# Side-chain changes in a minibinder against the YprB ribonuclease H-like domain-containing protein

The target is the YprB ribonuclease H-like domain-containing protein.

Target sequence: MKNIVYFDLETQKSADDVGGWGNIRRMGMSIGVTYSTARGGYQIYGERQVNDLIEELRRADLVVGFNIERFDYEVLQGHNEFFDYSQLRTLDLLVDLMKTLPHRLSLDSIATASLGVEKTADGMQALRWFKEGRLVDIAEYCCYDVKVTKLVHEFGQANKQVFYANKFGAKLSVPVKW

Starting binder sequence: GEEVLDMEIIRFKLEGRLFAMAVFLIRHTEGRNVRYEEVAKDAGEIEASISQAELERRGRAWIEEYLRRKREQ

This is the structural model for those sequences.
């Protein structure tokens, strides 16, 4: 049975806090969340458990996320200088979609257009929760994003496409081979 | 209509403290239109001795009340 691990994390600091998008490794993980198809459930990791998270990702047959290759893995690299994410088997939904589309999409745009899912709180709320020590609220938010990521992936697998809305509100499709 | 397709109880430890969370998947059907809603509920800090059955009972009670309140809005 293939083990697909859906993954997302939230950070302690913003890009502005660390001096720009060239410093993602300094942003720090507050909460990381996985959903494993082999386990059939979520796992929630705090900062002190980051190496356990990395080990779950390393053992996965496939890691699925949204913008994780350029962002989340860099955040993890800041915690473990020996982490080599080139060894992970990854499907980054954003990277894959951008092979076809000449522009970025948000996960929320795809989820809304494809599934009718309502918009979620943004990552600035998670940063405020971190400053307040509200780690369980961050975990709640991150679990939501992992679930949405999984639902979008499953939608694309079943339908061989996902939908999104362009800047004029029109619903468009993009083919996928997931 | 509304159907709760899934309830998952997550036990997890943060900074030496044990917590629980319930995650629900709800399917909304109106004619041919189908949409999904994910709802997570923090059950708060728990004792290690709390049973899985008790957490499941709390989760079921919460989601039933949640759906009742939404129907009244």
């Amino acid at each position: 049975m293939k083990n697909i691990v859906y993954f997302d994390l939230e950070t302690q600091k913003s890009a502005d806090d660390v001096g720009g998008w060239g410093n993602i490794r300094r942003m720090g993980m507050s909460i990381g969340v996985t959903y494993s198809t082999a386990r059939g459930g979520y796992q929630i990791y705090g900062e002190r458990q980051v190496n356990d998270l990395i080990e779950e990702l390393r053992r996965a047959d496939l890691v699925v996320g949204f913008n994780i290759e350029r962002f989340d893995y860099e955040v993890l690299q800041g915690h473990n200088e020996f982490f080599d994410y080139s060894q992970l088997r990854t499907l980054d939904l954003l990277v894959d979609l951008m092979k076809t589309l000449p522009h970025r999409l948000s996960l929320d745009s795809i989820a809304t257009a494809s599934l009718g899912v309502e918009k979620t709180a943004d990552g600035m709320q998670a940063l405020r929760w971190f400053k307040e020590g509200r780690l369980v609220d961050i975990a709640e938010y991150c679990c939501y994003d992992v679930k949405v990521t999984k639902l979008v992936h499953e939608f694309g697998q079943a339908n061989k496409q996902v939908f999104y809305a362009n800047k004029f509100g029109a619903k468009l499709s993009v083919p996928v081979k997931w | 209509g509304e159907e709760v397709l899934d309830m998952e109880i997550i036990r997890f430890k943060l900074e030496g403290r044990l917590f629980a969370m319930a995650v629900f998947l709800i399917r909304h059907t109106e004619g041919r239109n189908v949409r999904y809603e994910e709802v997570a509920k923090d059950a708060g800090e728990i004792e290690a001795s709390i049973s899985q059955a008790e957490l499941e009972r709390r989760g079921r009670a919460w989601i039933e009340e949640y759906l009742r309140r939404k129907r009244e809005q």

All structures and binding outcomes described here are computed predictions, not laboratory measurements.

## Round 1: F12Y

F12Y, in the binder's first strand, scores below the starting design, which remains the template, the best design so far. Phe12 lies against the target's Ile44 and Val136, whereas the tyrosine variant cannot be placed reliably. The added hydroxyl may be costly to bury among nonpolar side chains that offer it no hydrogen bond.

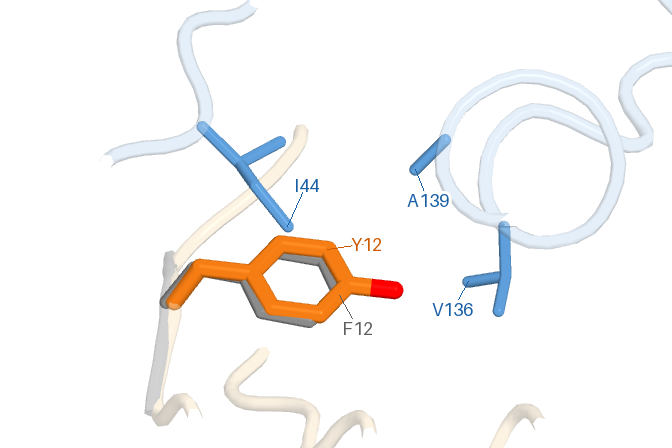
F12Y beside target Ile44, Val136 and Ala139, with the old side chain in gray, the new one in orange and target residues in blue. Dashes in these pictures mark polar contacts in a single prediction; the discussion ignores those that don't recur across predictions.

## Round 2: D42S

The third-strand change D42S scores above the template and is carried forward. Both residues make a backbone hydrogen bond to the target's Glu140, but serine rests against that glutamate, where aspartate touches target Val136. Removing a negative charge next to an acidic residue plausibly relieves repulsion.

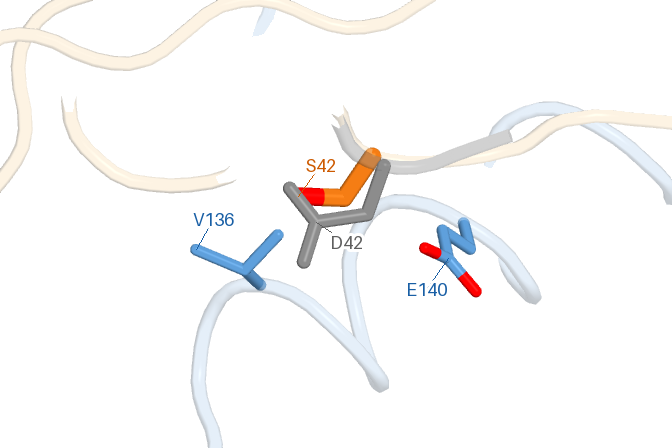
D42S with target Val136 and Glu140.

## Round 3: S42K

With S42K at the same position, the design scores below the new template. Lysine forms salt bridges with the target's Asp137 and Glu140, but the backbone hydrogen bond disappears, and binder Arg35 leaves target Gly116. Accommodating the long side chain may shift the strand, at a cost the charge pairs do not repay. Ser42 stays.

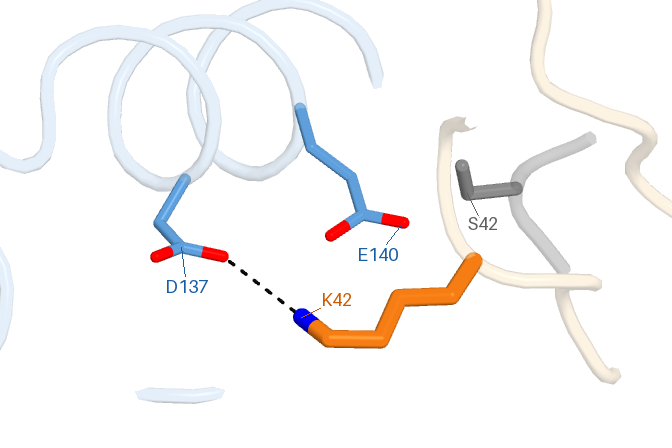
S42K near target Asp137 and Glu140, with the old binder superimposed on the new pose.

## Round 4: E8W

E8W, in the first strand, scores level with the template and is not kept. Glu8 touches the target's Tyr42 and hydrogen-bonds to its backbone. Tryptophan gives up that bond and spreads across target Tyr35, Tyr42 and Lys147, while binder Val23, Leu25 and Tyr36 gain contacts with target Cys143, Leu151 and Leu115, respectively. The wider packing may only offset the lost polar interaction.

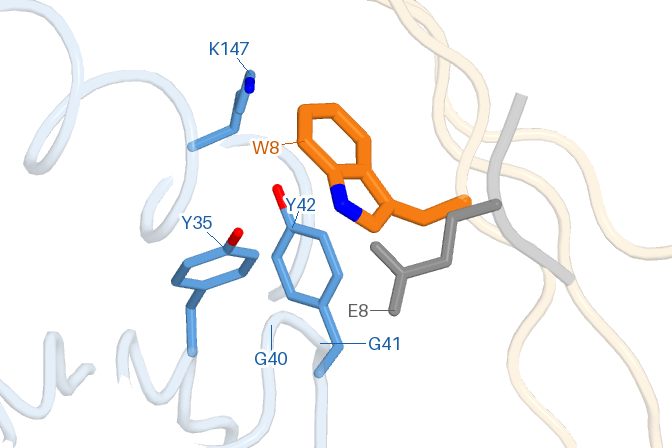
E8W among target Tyr35, Tyr42 and Lys147.

## Round 5: I10M

Further along the first strand, I10M scores about the same as the template, so Ile10 remains. Either side chain covers the target's Tyr42 and Ile44, suggesting that this strand surface accepts more than one hydrophobic shape. Elsewhere, binder Val23 gains contact with target Lys147, while binder Glu8 loses its hydrogen bond and binder Met21 parts from target Cys143.

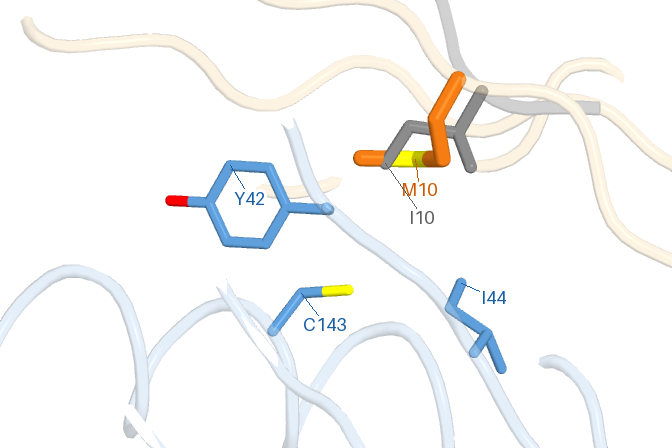
I10M with target Tyr42, Ile44 and Cys143.

## Round 6: E38R

The charge reversal E38R, in the third strand, scores below the template and is dropped. Glu38 lies against Tyr144 and Lys147 on a target helix, and arginine extends to Leu151 as well. Binder Val23 meanwhile exchanges target Tyr42 for Lys147. A positive charge beside that lysine probably outweighs the benefit of the longer reach.

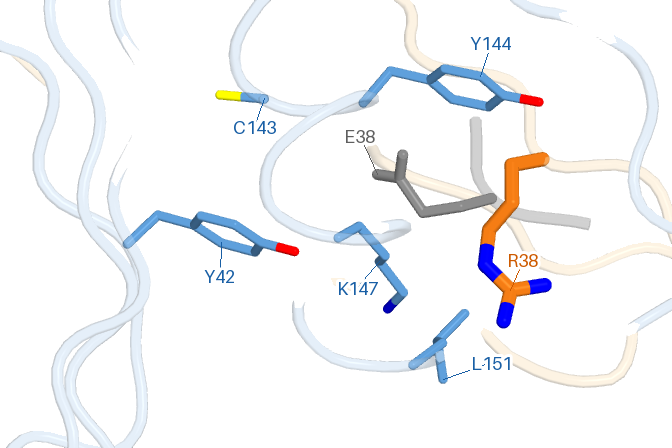
E38R alongside target Tyr144, Lys147 and Leu151.

## Round 7: K41R

K41R, also in the third strand, scores on a par with the template, which keeps Lys41. Lysine and arginine each only graze the target's Glu140. The exchange preserves a long, positively charged side chain at the margin of the interface, which may be why it matters so little.

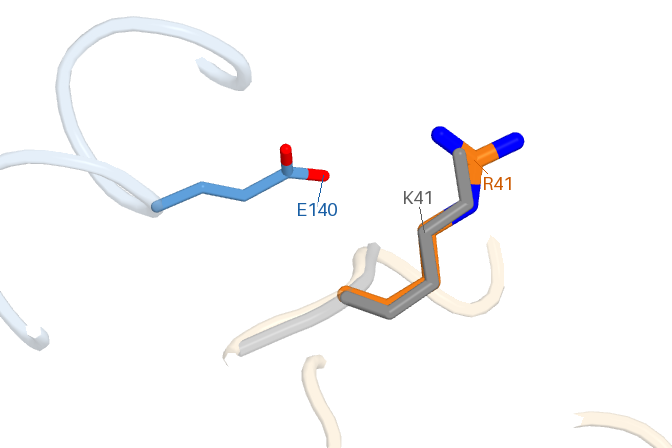
K41R next to target Glu140.

## Round 8: L14A

L14A, at the end of the first strand, scores far below the template. Leu14 nestles against the target's Ile31 and Leu135, linking a strand residue to a helix residue. With alanine, no dependable binding pose emerges. A lone methyl group is presumably too short to cover this hydrophobic patch, and leucine is retained.

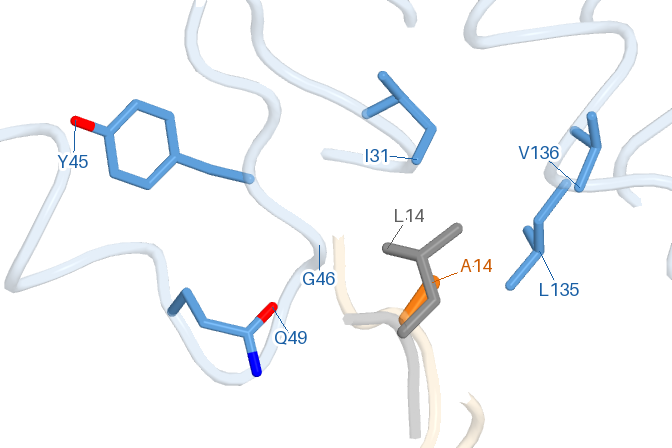
L14A with target Ile31, Leu135 and neighboring residues.

## Round 9: L14W

Enlarging the same residue through L14W also gives a design that scores far below the template. The binder's placement is again uncertain, so the tryptophan's contacts cannot be specified. A likely reading is that its rigid rings do not fit the space leucine occupies by target Ile31 and Leu135, so hydrophobic character alone is insufficient.

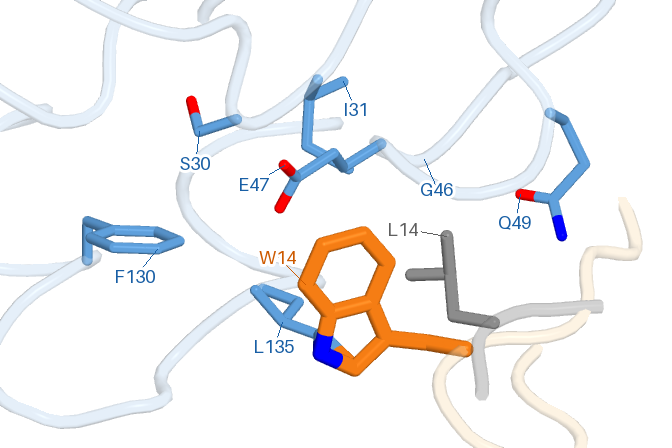
L14W amid target Ile31, Gln49, Phe130 and Leu135.

## Round 10: K13T

K13T, one residue earlier in the strand, scores level with the template and is set aside. Threonine keeps the backbone hydrogen bond that Lys13 makes to Gln49 in a target loop. Because this bond uses the binder's main chain, it can survive a change in side-chain length and charge.

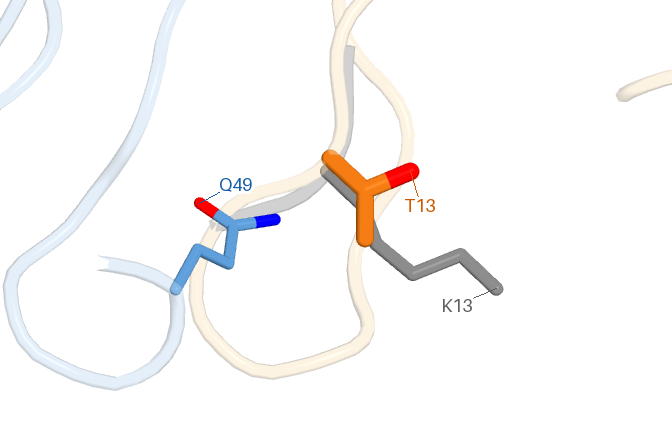
K13T beside target Gln49.

## Round 11: L14S

The L14S variant scores far below the template, leaving Leu14 in place. Leucine's fit against target Ile31 and Leu135 gives way to a complex that cannot be modelled with confidence. Serine is both small and polar, and together with alanine and tryptophan it suggests that the site needs a nonpolar side chain of intermediate size.

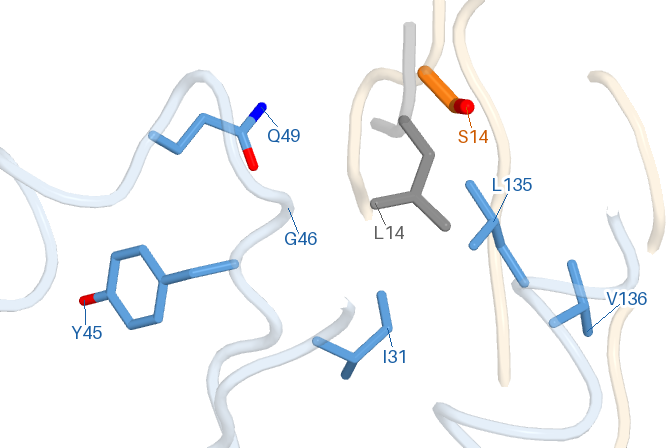
L14S with target Ile31, Gln49, Leu135 and Val136.

## Round 12: E38M

E38M, in the third strand, scores far above the template and replaces it. Methionine keeps glutamate's contacts with target Tyr144 and Lys147 and adds Val117, Val148 and Leu151. Binder Glu8 also trades its hydrogen bond to the backbone of target Tyr42 for a salt bridge with Lys147. Despite that lysine, the surface facing position 38 is largely nonpolar, so an uncharged, hydrophobic side chain probably buries there more easily than glutamate or arginine.

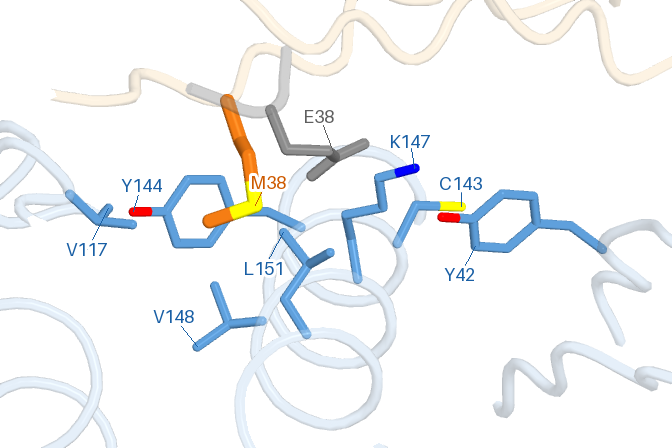
E38M among target Val117, Tyr144, Lys147, Val148 and Leu151.

## Round 13: K13H

Back in the first strand, K13H scores about even with the template and is not adopted. Histidine, like lysine and threonine, supports the backbone hydrogen bond to the target's Gln49. This strengthens the inference that position 13 contributes chiefly through its main chain.

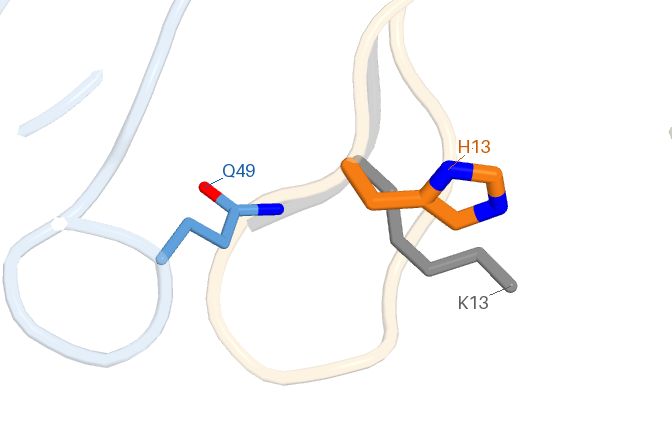
K13H next to target Gln49.

## Round 14: K41A

The third-strand truncation K41A scores far below the template, so Lys41 stays. Both residues make only glancing contact with target Glu140, although the variant loses the packing of binder Val23 against target Tyr42 and of binder Ser42 against Glu140. These contacts do not fully explain so large a drop. Since arginine is tolerated, a long, positive side chain may help through longer-range attraction or by steadying the strand.

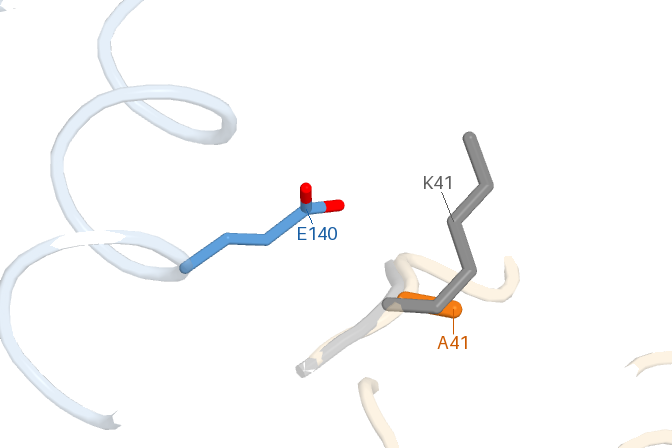
K41A with target Glu140.

## Round 15: M38V

With M38V, the design scores above the template, and valine is carried forward. It retains target Tyr144, Lys147 and Val148 but no longer reaches Val117 or Leu151. Binder Leu25 now meets target Leu151 and binder Tyr36 meets target Leu115, while binder Met21 loses target Cys143. Compact, beta-branched valine is well suited to a strand and may let neighboring residues settle closer to the target.

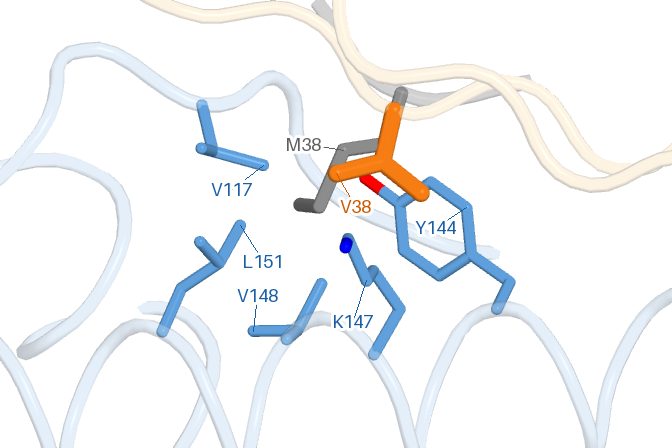
M38V alongside target Val117, Tyr144, Lys147, Val148 and Leu151.

## Round 16: V23W

V23W, in the second strand, scores far below the template and is discarded. Val23 touches the target's Tyr42 and Lys147, whereas tryptophan lies along the helix at Glu140, Cys143, Tyr144 and Lys147. Binder Lys13 and Ser42 both lose their backbone hydrogen bonds to the target, and binder Val38 separates from target Val148. Such scattered losses suggest that the bulky rings wedge the two surfaces apart.

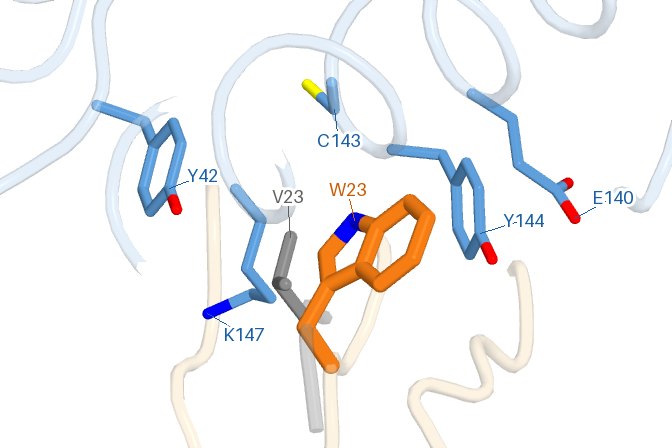
V23W with target Tyr42, Glu140, Cys143, Tyr144 and Lys147.

## Round 17: E8M

The first-strand change E8M scores level with the template, and Glu8 is retained. Methionine still leans on the target's Tyr42 but cannot form glutamate's salt bridge with Lys147. That charge pair thus appears dispensable, and contact with Tyr42 is what glutamate, tryptophan and methionine have in common here.

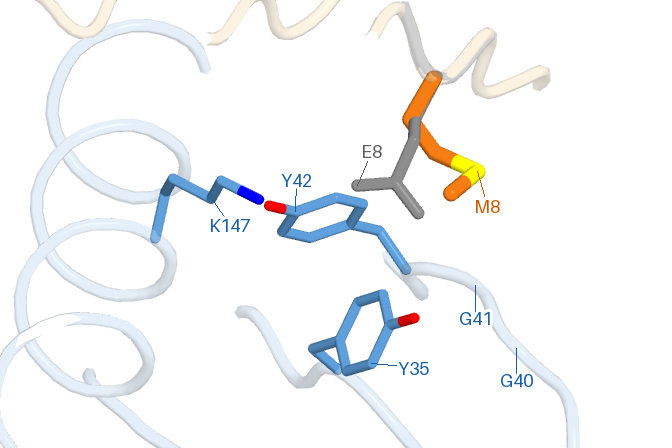
E8M near target Tyr35, Tyr42 and Lys147.

## Round 18: E15W

E15W, in the loop after the first strand, scores much the same as the template and is not taken up. Glutamate and tryptophan both touch the target's Leu135, and the variant loses the backbone hydrogen bond from binder Lys13 to target Gln49. The larger side chain finds no new partner, which may explain why it brings no net gain.

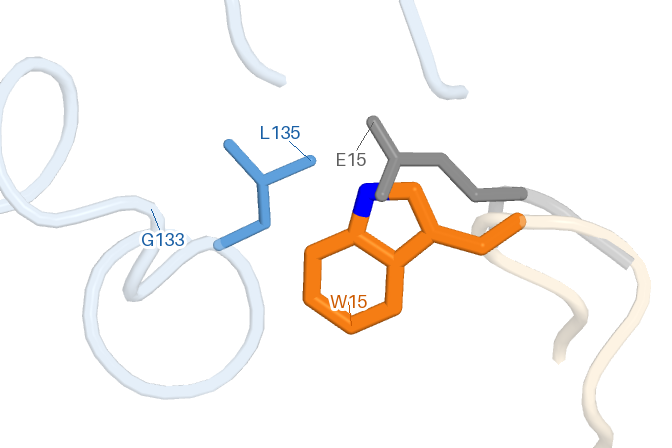
E15W beside target Gly133 and Leu135.

## The design carrying E38V and D42S

The best design overall is the template from round 15, which scores far above the starting design and has a confidently predicted interface. It differs from the start by D42S and by E38V, reached by way of methionine.

Final binder sequence: GEEVLDMEIIRFKLEGRLFAMAVFLIRHTEGRNVRYEVVAKSAGEIEASISQAELERRGRAWIEEYLRRKREQ

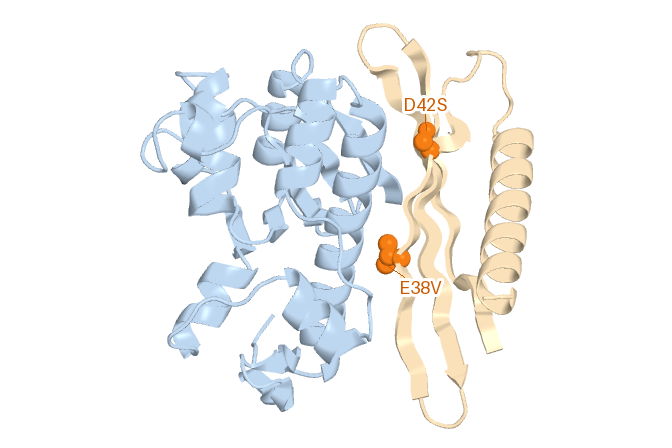
The whole final complex, with the target in pale blue, the binder in pale orange and the changed side chains, Val38 and Ser42, as orange spheres.

## What this target asks of a binder

The predictions favor a three-stranded face of closely fitting hydrophobic side chains. In the first strand, binder Ile10 covers target Tyr42 and Ile44, binder Phe12 meets target Ile44 and Ala139, and binder Leu14 sits against target Ile31 and Leu135. Methionine also serves at position 10, but phenylalanine is preferred to tyrosine at 12, and leucine to every alternative tried at 14. In the second strand, Phe19, Met21, Val23 and Leu25 line the target's helical surface, with valine strongly preferred to tryptophan at 23.

In the third strand, predicted binding is best with a compact hydrophobic residue at 38, facing target Tyr144, Lys147 and Val148, and a small neutral residue at 42 that preserves the backbone hydrogen bond to target Glu140. Position 41 favors lysine or arginine despite its minimal contact. Binder positions 8, 13 and 15 are more permissive.

The changes to avoid, on these predictions, are charge at 38 or 42, a hydroxyl on the ring at 12, a much smaller or larger residue at 14, bulk at 23 and truncation at 41. Added contacts at a single residue are a poor guide to modelled affinity, and the predictions favor side chains that also let the rest of the sheet stay seated on the target.